# Designing a minibinder against a protostome serine/threonine kinase

The target is a non-specific serine/threonine protein kinase from Protostomia, possibly a single domain of it.

Target sequence: MNNYEKLSVVGRGAHGICYLCRRADGEKVIVKQIPVDGMSAQEKQATLGEVKLLQMLGHPNIIGYYENFIEDSALCIVMQYAQGGTLCDMLEQRSGCLMDEERILYYFTQIVLSLHHLHSKQILHRDLKTQNILLNRARTICKLSGLLEGVL

Starting binder sequence: MSKSSEELAEEALERFKEEGRKLGIDEARALFFIGVPLLKLTDGDDDDLDDIDESDDDLDNVDGMAEALRRLIERAKARRAARRAARRRR

All structures and binding changes described here come from computation, and none was observed experimentally.

## The binder's first two helices

The first variant, L38Q+L41V, is predicted to weaken binding. The starting binder, which serves as the template, cannot be placed reliably on the target, and neither can this variant. Both mutations remove nonpolar surface from helix 2, but there are no dependable contacts to tie this to the result.

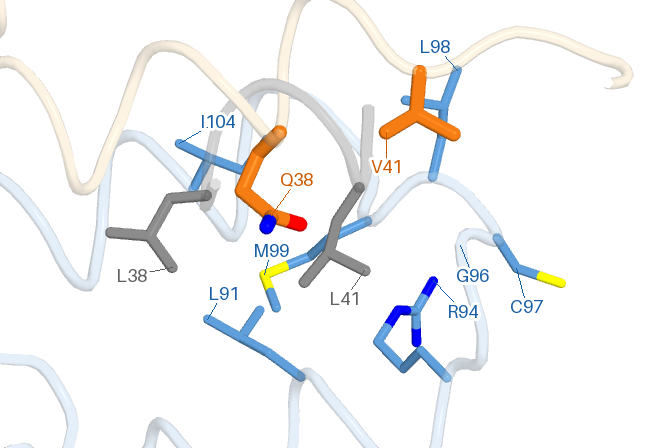
Binder mutations L38Q+L41V near target L91, R94, M99 and I104, with old side chains in gray, new ones in orange and target residues in blue. The close-ups each come from a single predicted structure, whose polar contacts are dashed; the description keeps to bonds found in a majority of the models.

With S5H+A30I+D43L, predicted binding weakens. Helix 1 gains a histidine ring and helix 2 gains hydrophobic bulk, yet the binder's position remains uncertain.

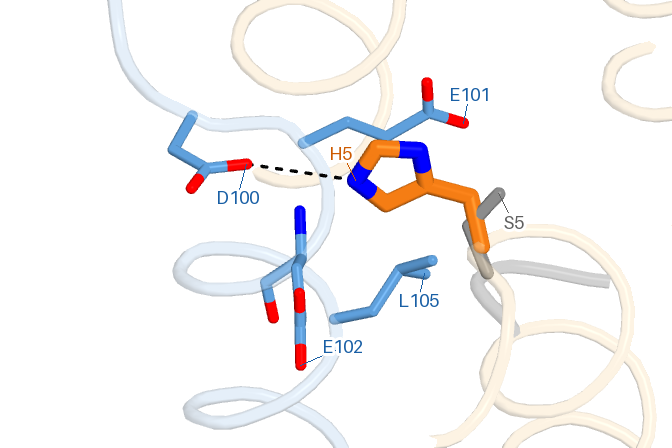
Binder mutation S5H beside target D100, E101, E102 and L105.

K3F+E19D+L31Y is also predicted to weaken binding. It introduces aromatic rings near the N-terminus and in helix 2 and shortens an acid in helix 1. No trustworthy complex emerges to explain the loss.

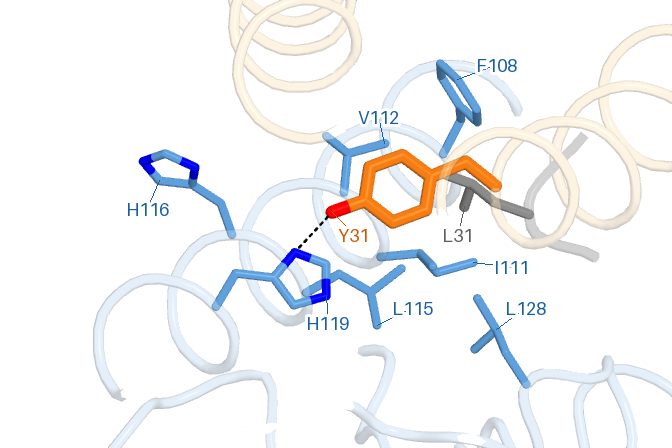
Binder mutation L31Y among target F108, V112, L115 and L128.

For F16W+I34L, the prediction is weaker binding. Enlarging a ring in helix 1 and moving a side-chain branch in helix 2 preserve hydrophobic character but leave the binding geometry unresolved.

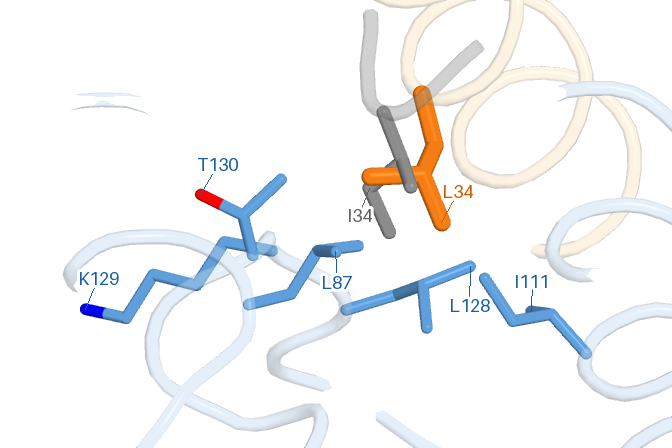
Binder mutation I34L near target L87, I111, L128, K129 and T130.

R15E+P37M+L38Y lowers predicted binding. It reverses a charge in helix 1 and places larger side chains in helix 2, one of them replacing a proline. The structure is too uncertain to suggest which change matters.

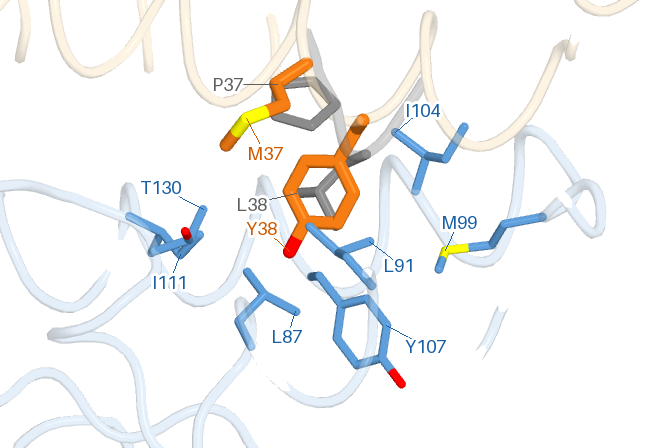
Binder mutations P37M+L38Y near target L87, L91, I104 and Y107.

## The binder's N-terminus, loops and helix 4

S5A+D57E is predicted to leave binding about the same. Removing a hydroxyl from helix 1 and lengthening a loop acid are mild changes, and the binder still has no well-defined site.

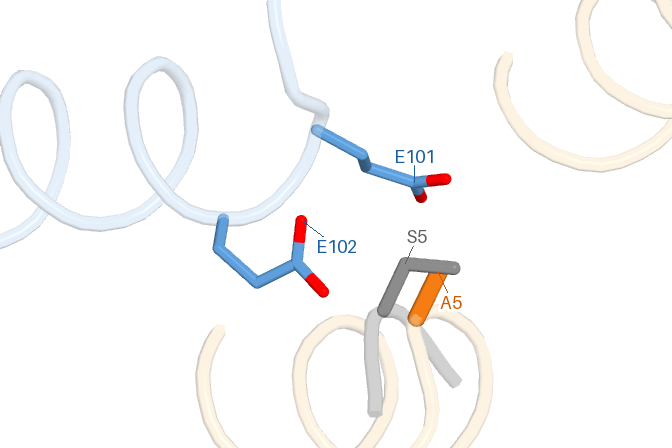
Binder mutation S5A near target E101 and E102, with the template overlaid on the variant's pose.

K3L+S5A+D57E likewise makes little predicted difference. It differs from the preceding variant only at position 3, so exchanging that charge for a leucine appears unimportant here. The starting sequence remains the template.

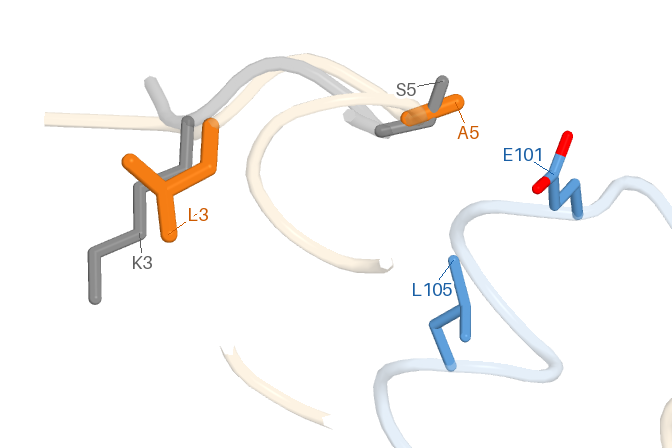
Binder mutations K3L+S5A near target E101 and L105.

D58E+K77R is predicted to strengthen binding greatly. The binder now takes up a well-defined position, with R77 in helix 4 lying against target E101 and forming a salt bridge to it. Binder E58, in a loop, makes no lasting contact. Arginine's broad guanidinium group pairs well with a carboxylate, making K77R the more plausible contributor, although the mutations are not tested separately. This variant becomes the template.

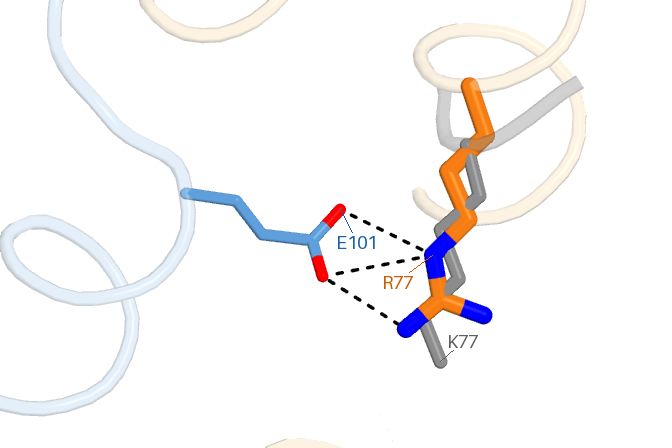
Binder mutation K77R beside target E101.

## The helical interface and its margins

E19A+L38P+R83A is predicted to weaken binding sharply. In the template, binder E19 rests against target V112 and H116 and hydrogen-bonds to the histidine. Binder L38 nestles among target L87, I104, Y107 and F108, while binder R83 only grazes target L98. The variant has no dependable placement. Alanine cannot supply the hydrogen bond, and proline both removes leucine's reach and may distort helix 2, so either could explain the loss.

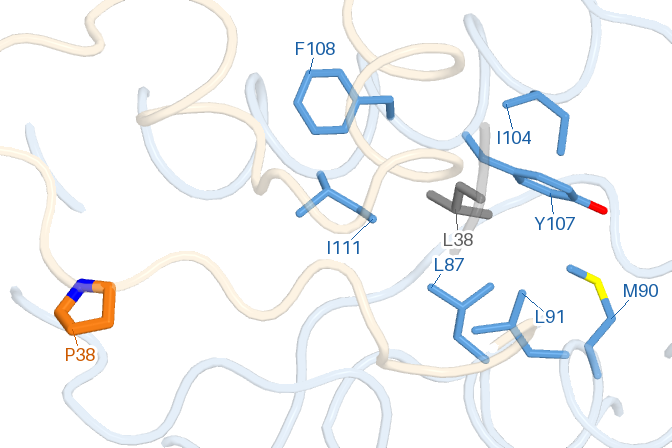
Binder mutation L38P among target L87, I104, Y107 and F108, with the variant overlaid on the template's pose.

R15L+L23M+S55D strengthens predicted binding. Binder L15 in helix 1 keeps the arginine's contacts with target V112 and L113, nonpolar residues that probably suit an uncharged partner better. In the following loop, binder L23 only brushed target L124, whereas M23 settles against target H119. Binder E19 also gains a hydrogen bond to that histidine. Loop position 55 makes no persistent contact before or after. The gain may therefore arise around helix 1, though no single mutation can be credited. All three are carried into the new template.

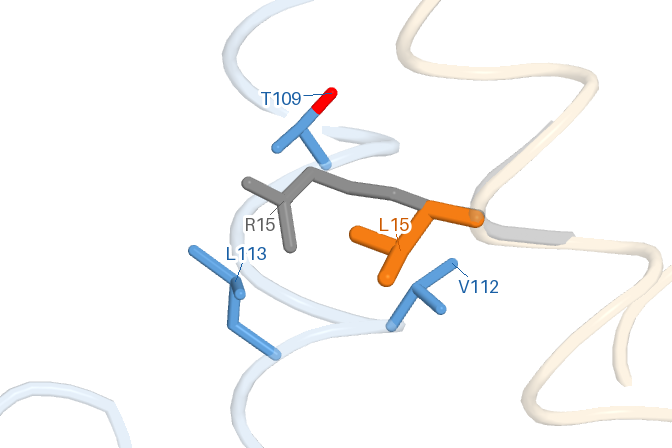
Binder mutation R15L beside target T109, V112 and L113.

With E19Y+L38W+T42Y, predicted binding falls steeply. Binder E19 had hydrogen-bonded to target H116 and H119, binder L38 had occupied the hydrophobic patch around target Y107, and binder T42 had met target E101 and I104. The complex is no longer reliably modelled. Large rings may simply not fit where smaller side chains already reach the target.

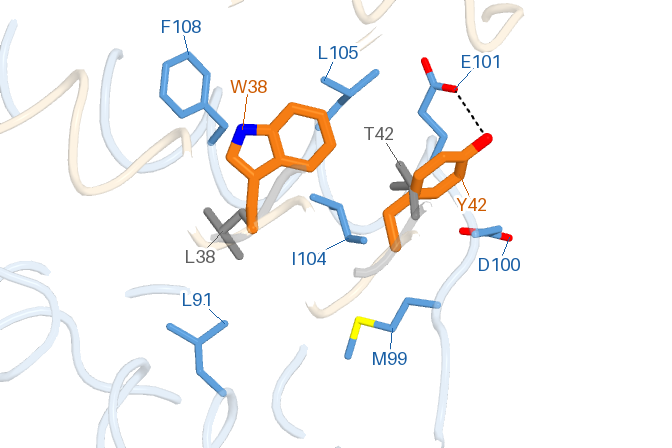
Binder mutations L38W+T42Y near target L91, E101, I104 and F108.

F16W+D46Q+R80I is predicted to weaken binding substantially. Binder W16 keeps the phenylalanine's contact with target F108 and also reaches target V112. However, binder L31 loses both of those partners, and binder L38 loses target F108, suggesting that the larger ring displaces its neighbors. In helix 4, I80 cannot form the salt bridge that R80 made with target E101. Binder Q46 in helix 3 adds only a glancing contact with target S95. Crowding and the lost charge pair could both contribute.

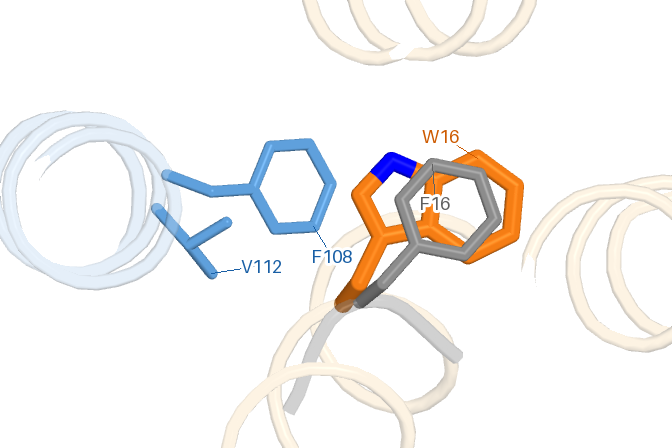
Binder mutation F16W beside target F108 and V112.

A30M+R83M gives weaker predicted binding. Binder M30 touches target L128 as the alanine did, but neighboring binder L31 no longer does. Binder M83 gives up the arginine's faint contact with target L98. The longer side chain at 30 may compete for space without finding new partners.

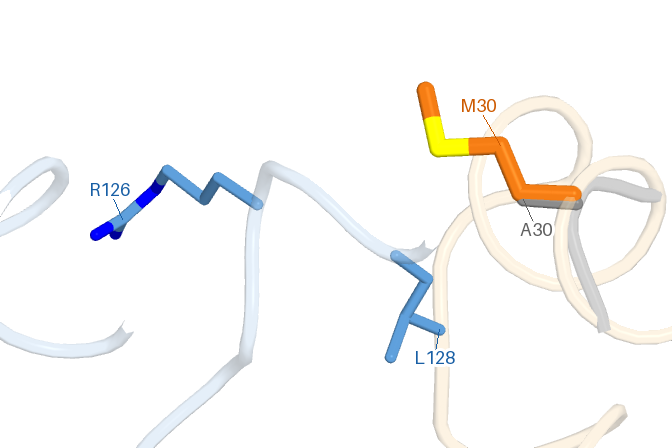
Binder mutation A30M near target R126 and L128.

For F16I+E19D+E27R, a large loss of binding is predicted. Binder F16 had lain against target F108, binder E19 had reached target H116 and H119, and binder E27 had skimmed target L124, H125 and L128. The variant cannot be positioned with confidence. Aspartate keeps the charge at 19 but may be too short for the histidines. The missing ring at 16 and the reversed charge at 27 are also possible causes.

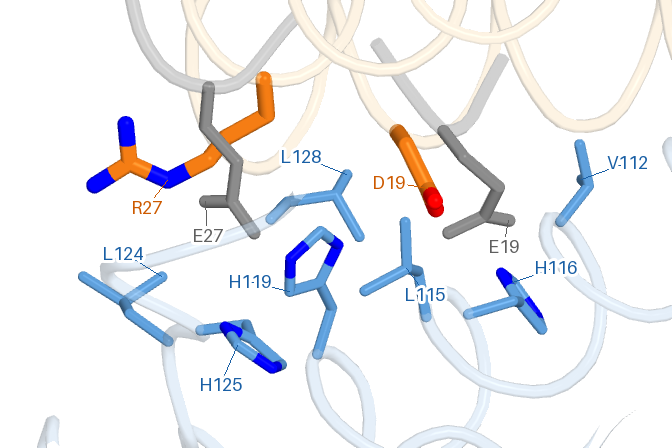
Binder mutations E19D+E27R near target H116, H119, L124, H125 and L128.

## Helix 2 and the surrounding side chains

L31E+L41M+D43E is predicted to weaken binding. Binder E31 stays against target F108, V112 and L115 but loses target L128, and binder E19 loses its hydrogen bond to target H119. Binder M41 preserves the leucine's contacts with target L91, R94, M99 and I104, including a backbone-to-backbone hydrogen bond with M99. Position 43 still just grazes target L98. The likeliest cost is placing a carboxylate, which favors water, among nonpolar residues.

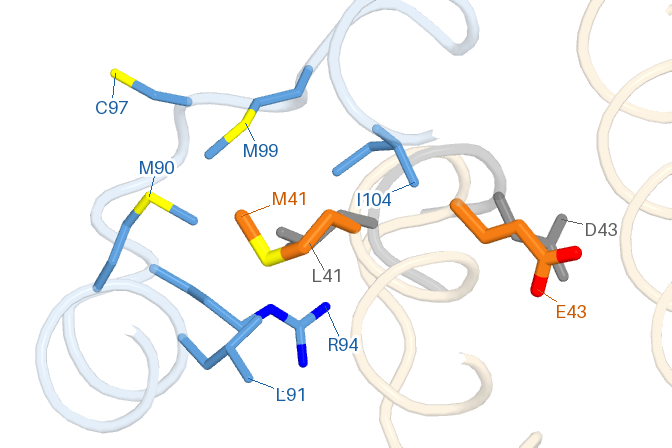
Binder mutations L41M+D43E near target L91, R94, M99 and I104.

F16Y+A30S+D46E leaves predicted binding essentially unchanged. Binder Y16 retains target F108, binder S30 retains target L128, and position 46 stays clear of the target. Elsewhere, binder M23 gains target L115 and binder L31 gains target I111, while binder L38 loses target F108 and binder E19 loses its hydrogen bond to target H119. These shifts may offset one another, and the template is kept.

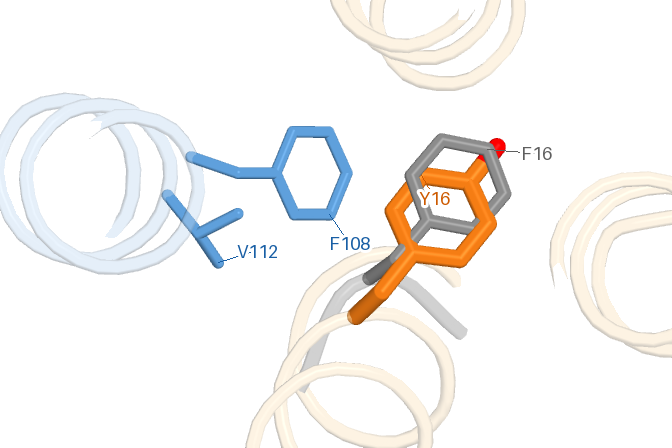
Binder mutation F16Y beside target F108 and V112.

L41M+R80L is predicted to weaken binding severely. Binder M41 keeps its backbone hydrogen bond to target M99 but no longer packs against that residue, and binder L38 loses target I104. Binder L80 abandons the salt bridge with target E101. The earlier variant containing L41M suffered less, while both variants lacking R80 suffer heavily. This points to the salt bridge, though it does not isolate it.

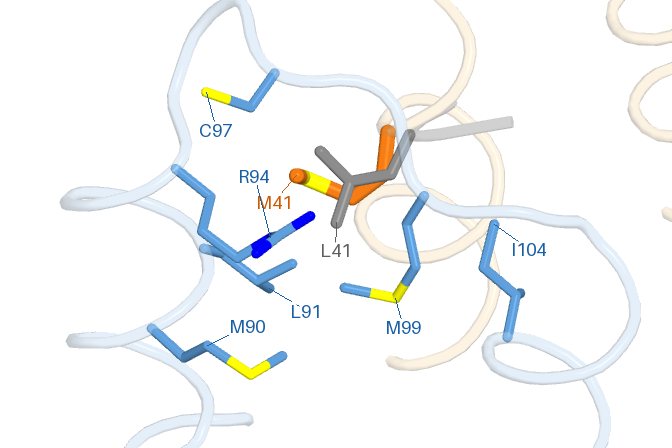
Binder mutation L41M among target L91, R94, M99 and I104.

S5A+L8D+L31W brings a large drop in predicted binding. In the template, binder S5 lightly touches target E101, E102 and L105, and binder L8 rests on the latter two. Binder L31 sits among target F108, V112, L115 and L128. No reliable arrangement survives the mutations. Aspartate at 8 could repel target E102 while giving up nonpolar contact, and tryptophan may overfill the space at 31.

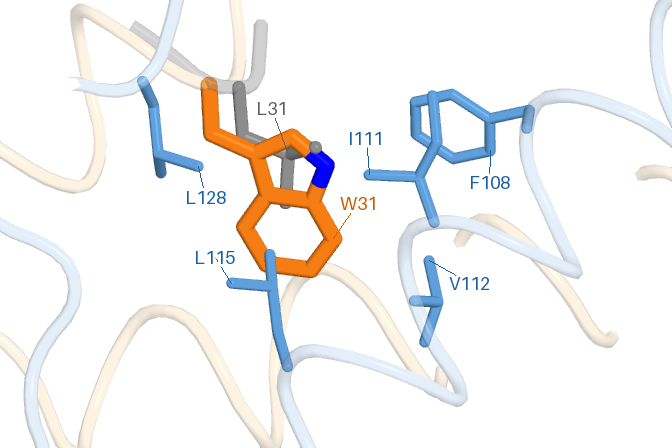
Binder mutation L31W among target F108, I111, V112, L115 and L128.

## The resulting interface

The best design carries R15L+L23M+S55D+D58E+K77R. It has a confidently modelled interface and is predicted to bind far more strongly than the starting sequence.

Final binder sequence: MSKSSEELAEEALELFKEEGRKMGIDEARALFFIGVPLLKLTDGDDDDLDDIDEDDDELDNVDGMAEALRRLIERARARRAARRAARRRR

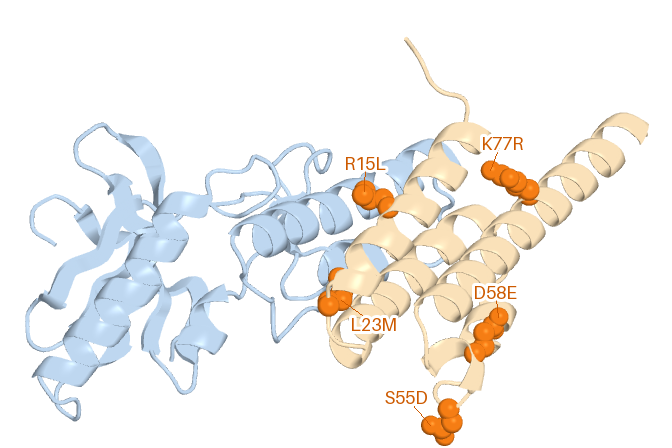
The final complex, with the target in pale blue, the binder in pale orange and side chains that differ from the start as orange spheres.

Because every variant combines mutations, preferences at individual positions remain inferences. The predictions favor a hydrophobic center built from moderately sized side chains. Binder L31, L38 and L41 in helix 2 cover the surface formed by target L87, L91, I104, F108, V112 and L115, flanked by binder I34, P37 and T42. Binder L8 and L15 extend this coverage to target L105 and L113. Against target F108, binder position 16 appears to accept phenylalanine or tyrosine, while position 30 seems best kept small beside target L128.

At the edges, the predictions favor arginines at binder 77 and 80 to pair with target E101, a glutamate at 19 long enough to reach target H116 and H119, and methionine at 23 against the latter histidine. They disfavor acids at binder 8 and 31, tryptophan at 16, 31 or 38, proline at 38, and hydrophobic replacements for R80.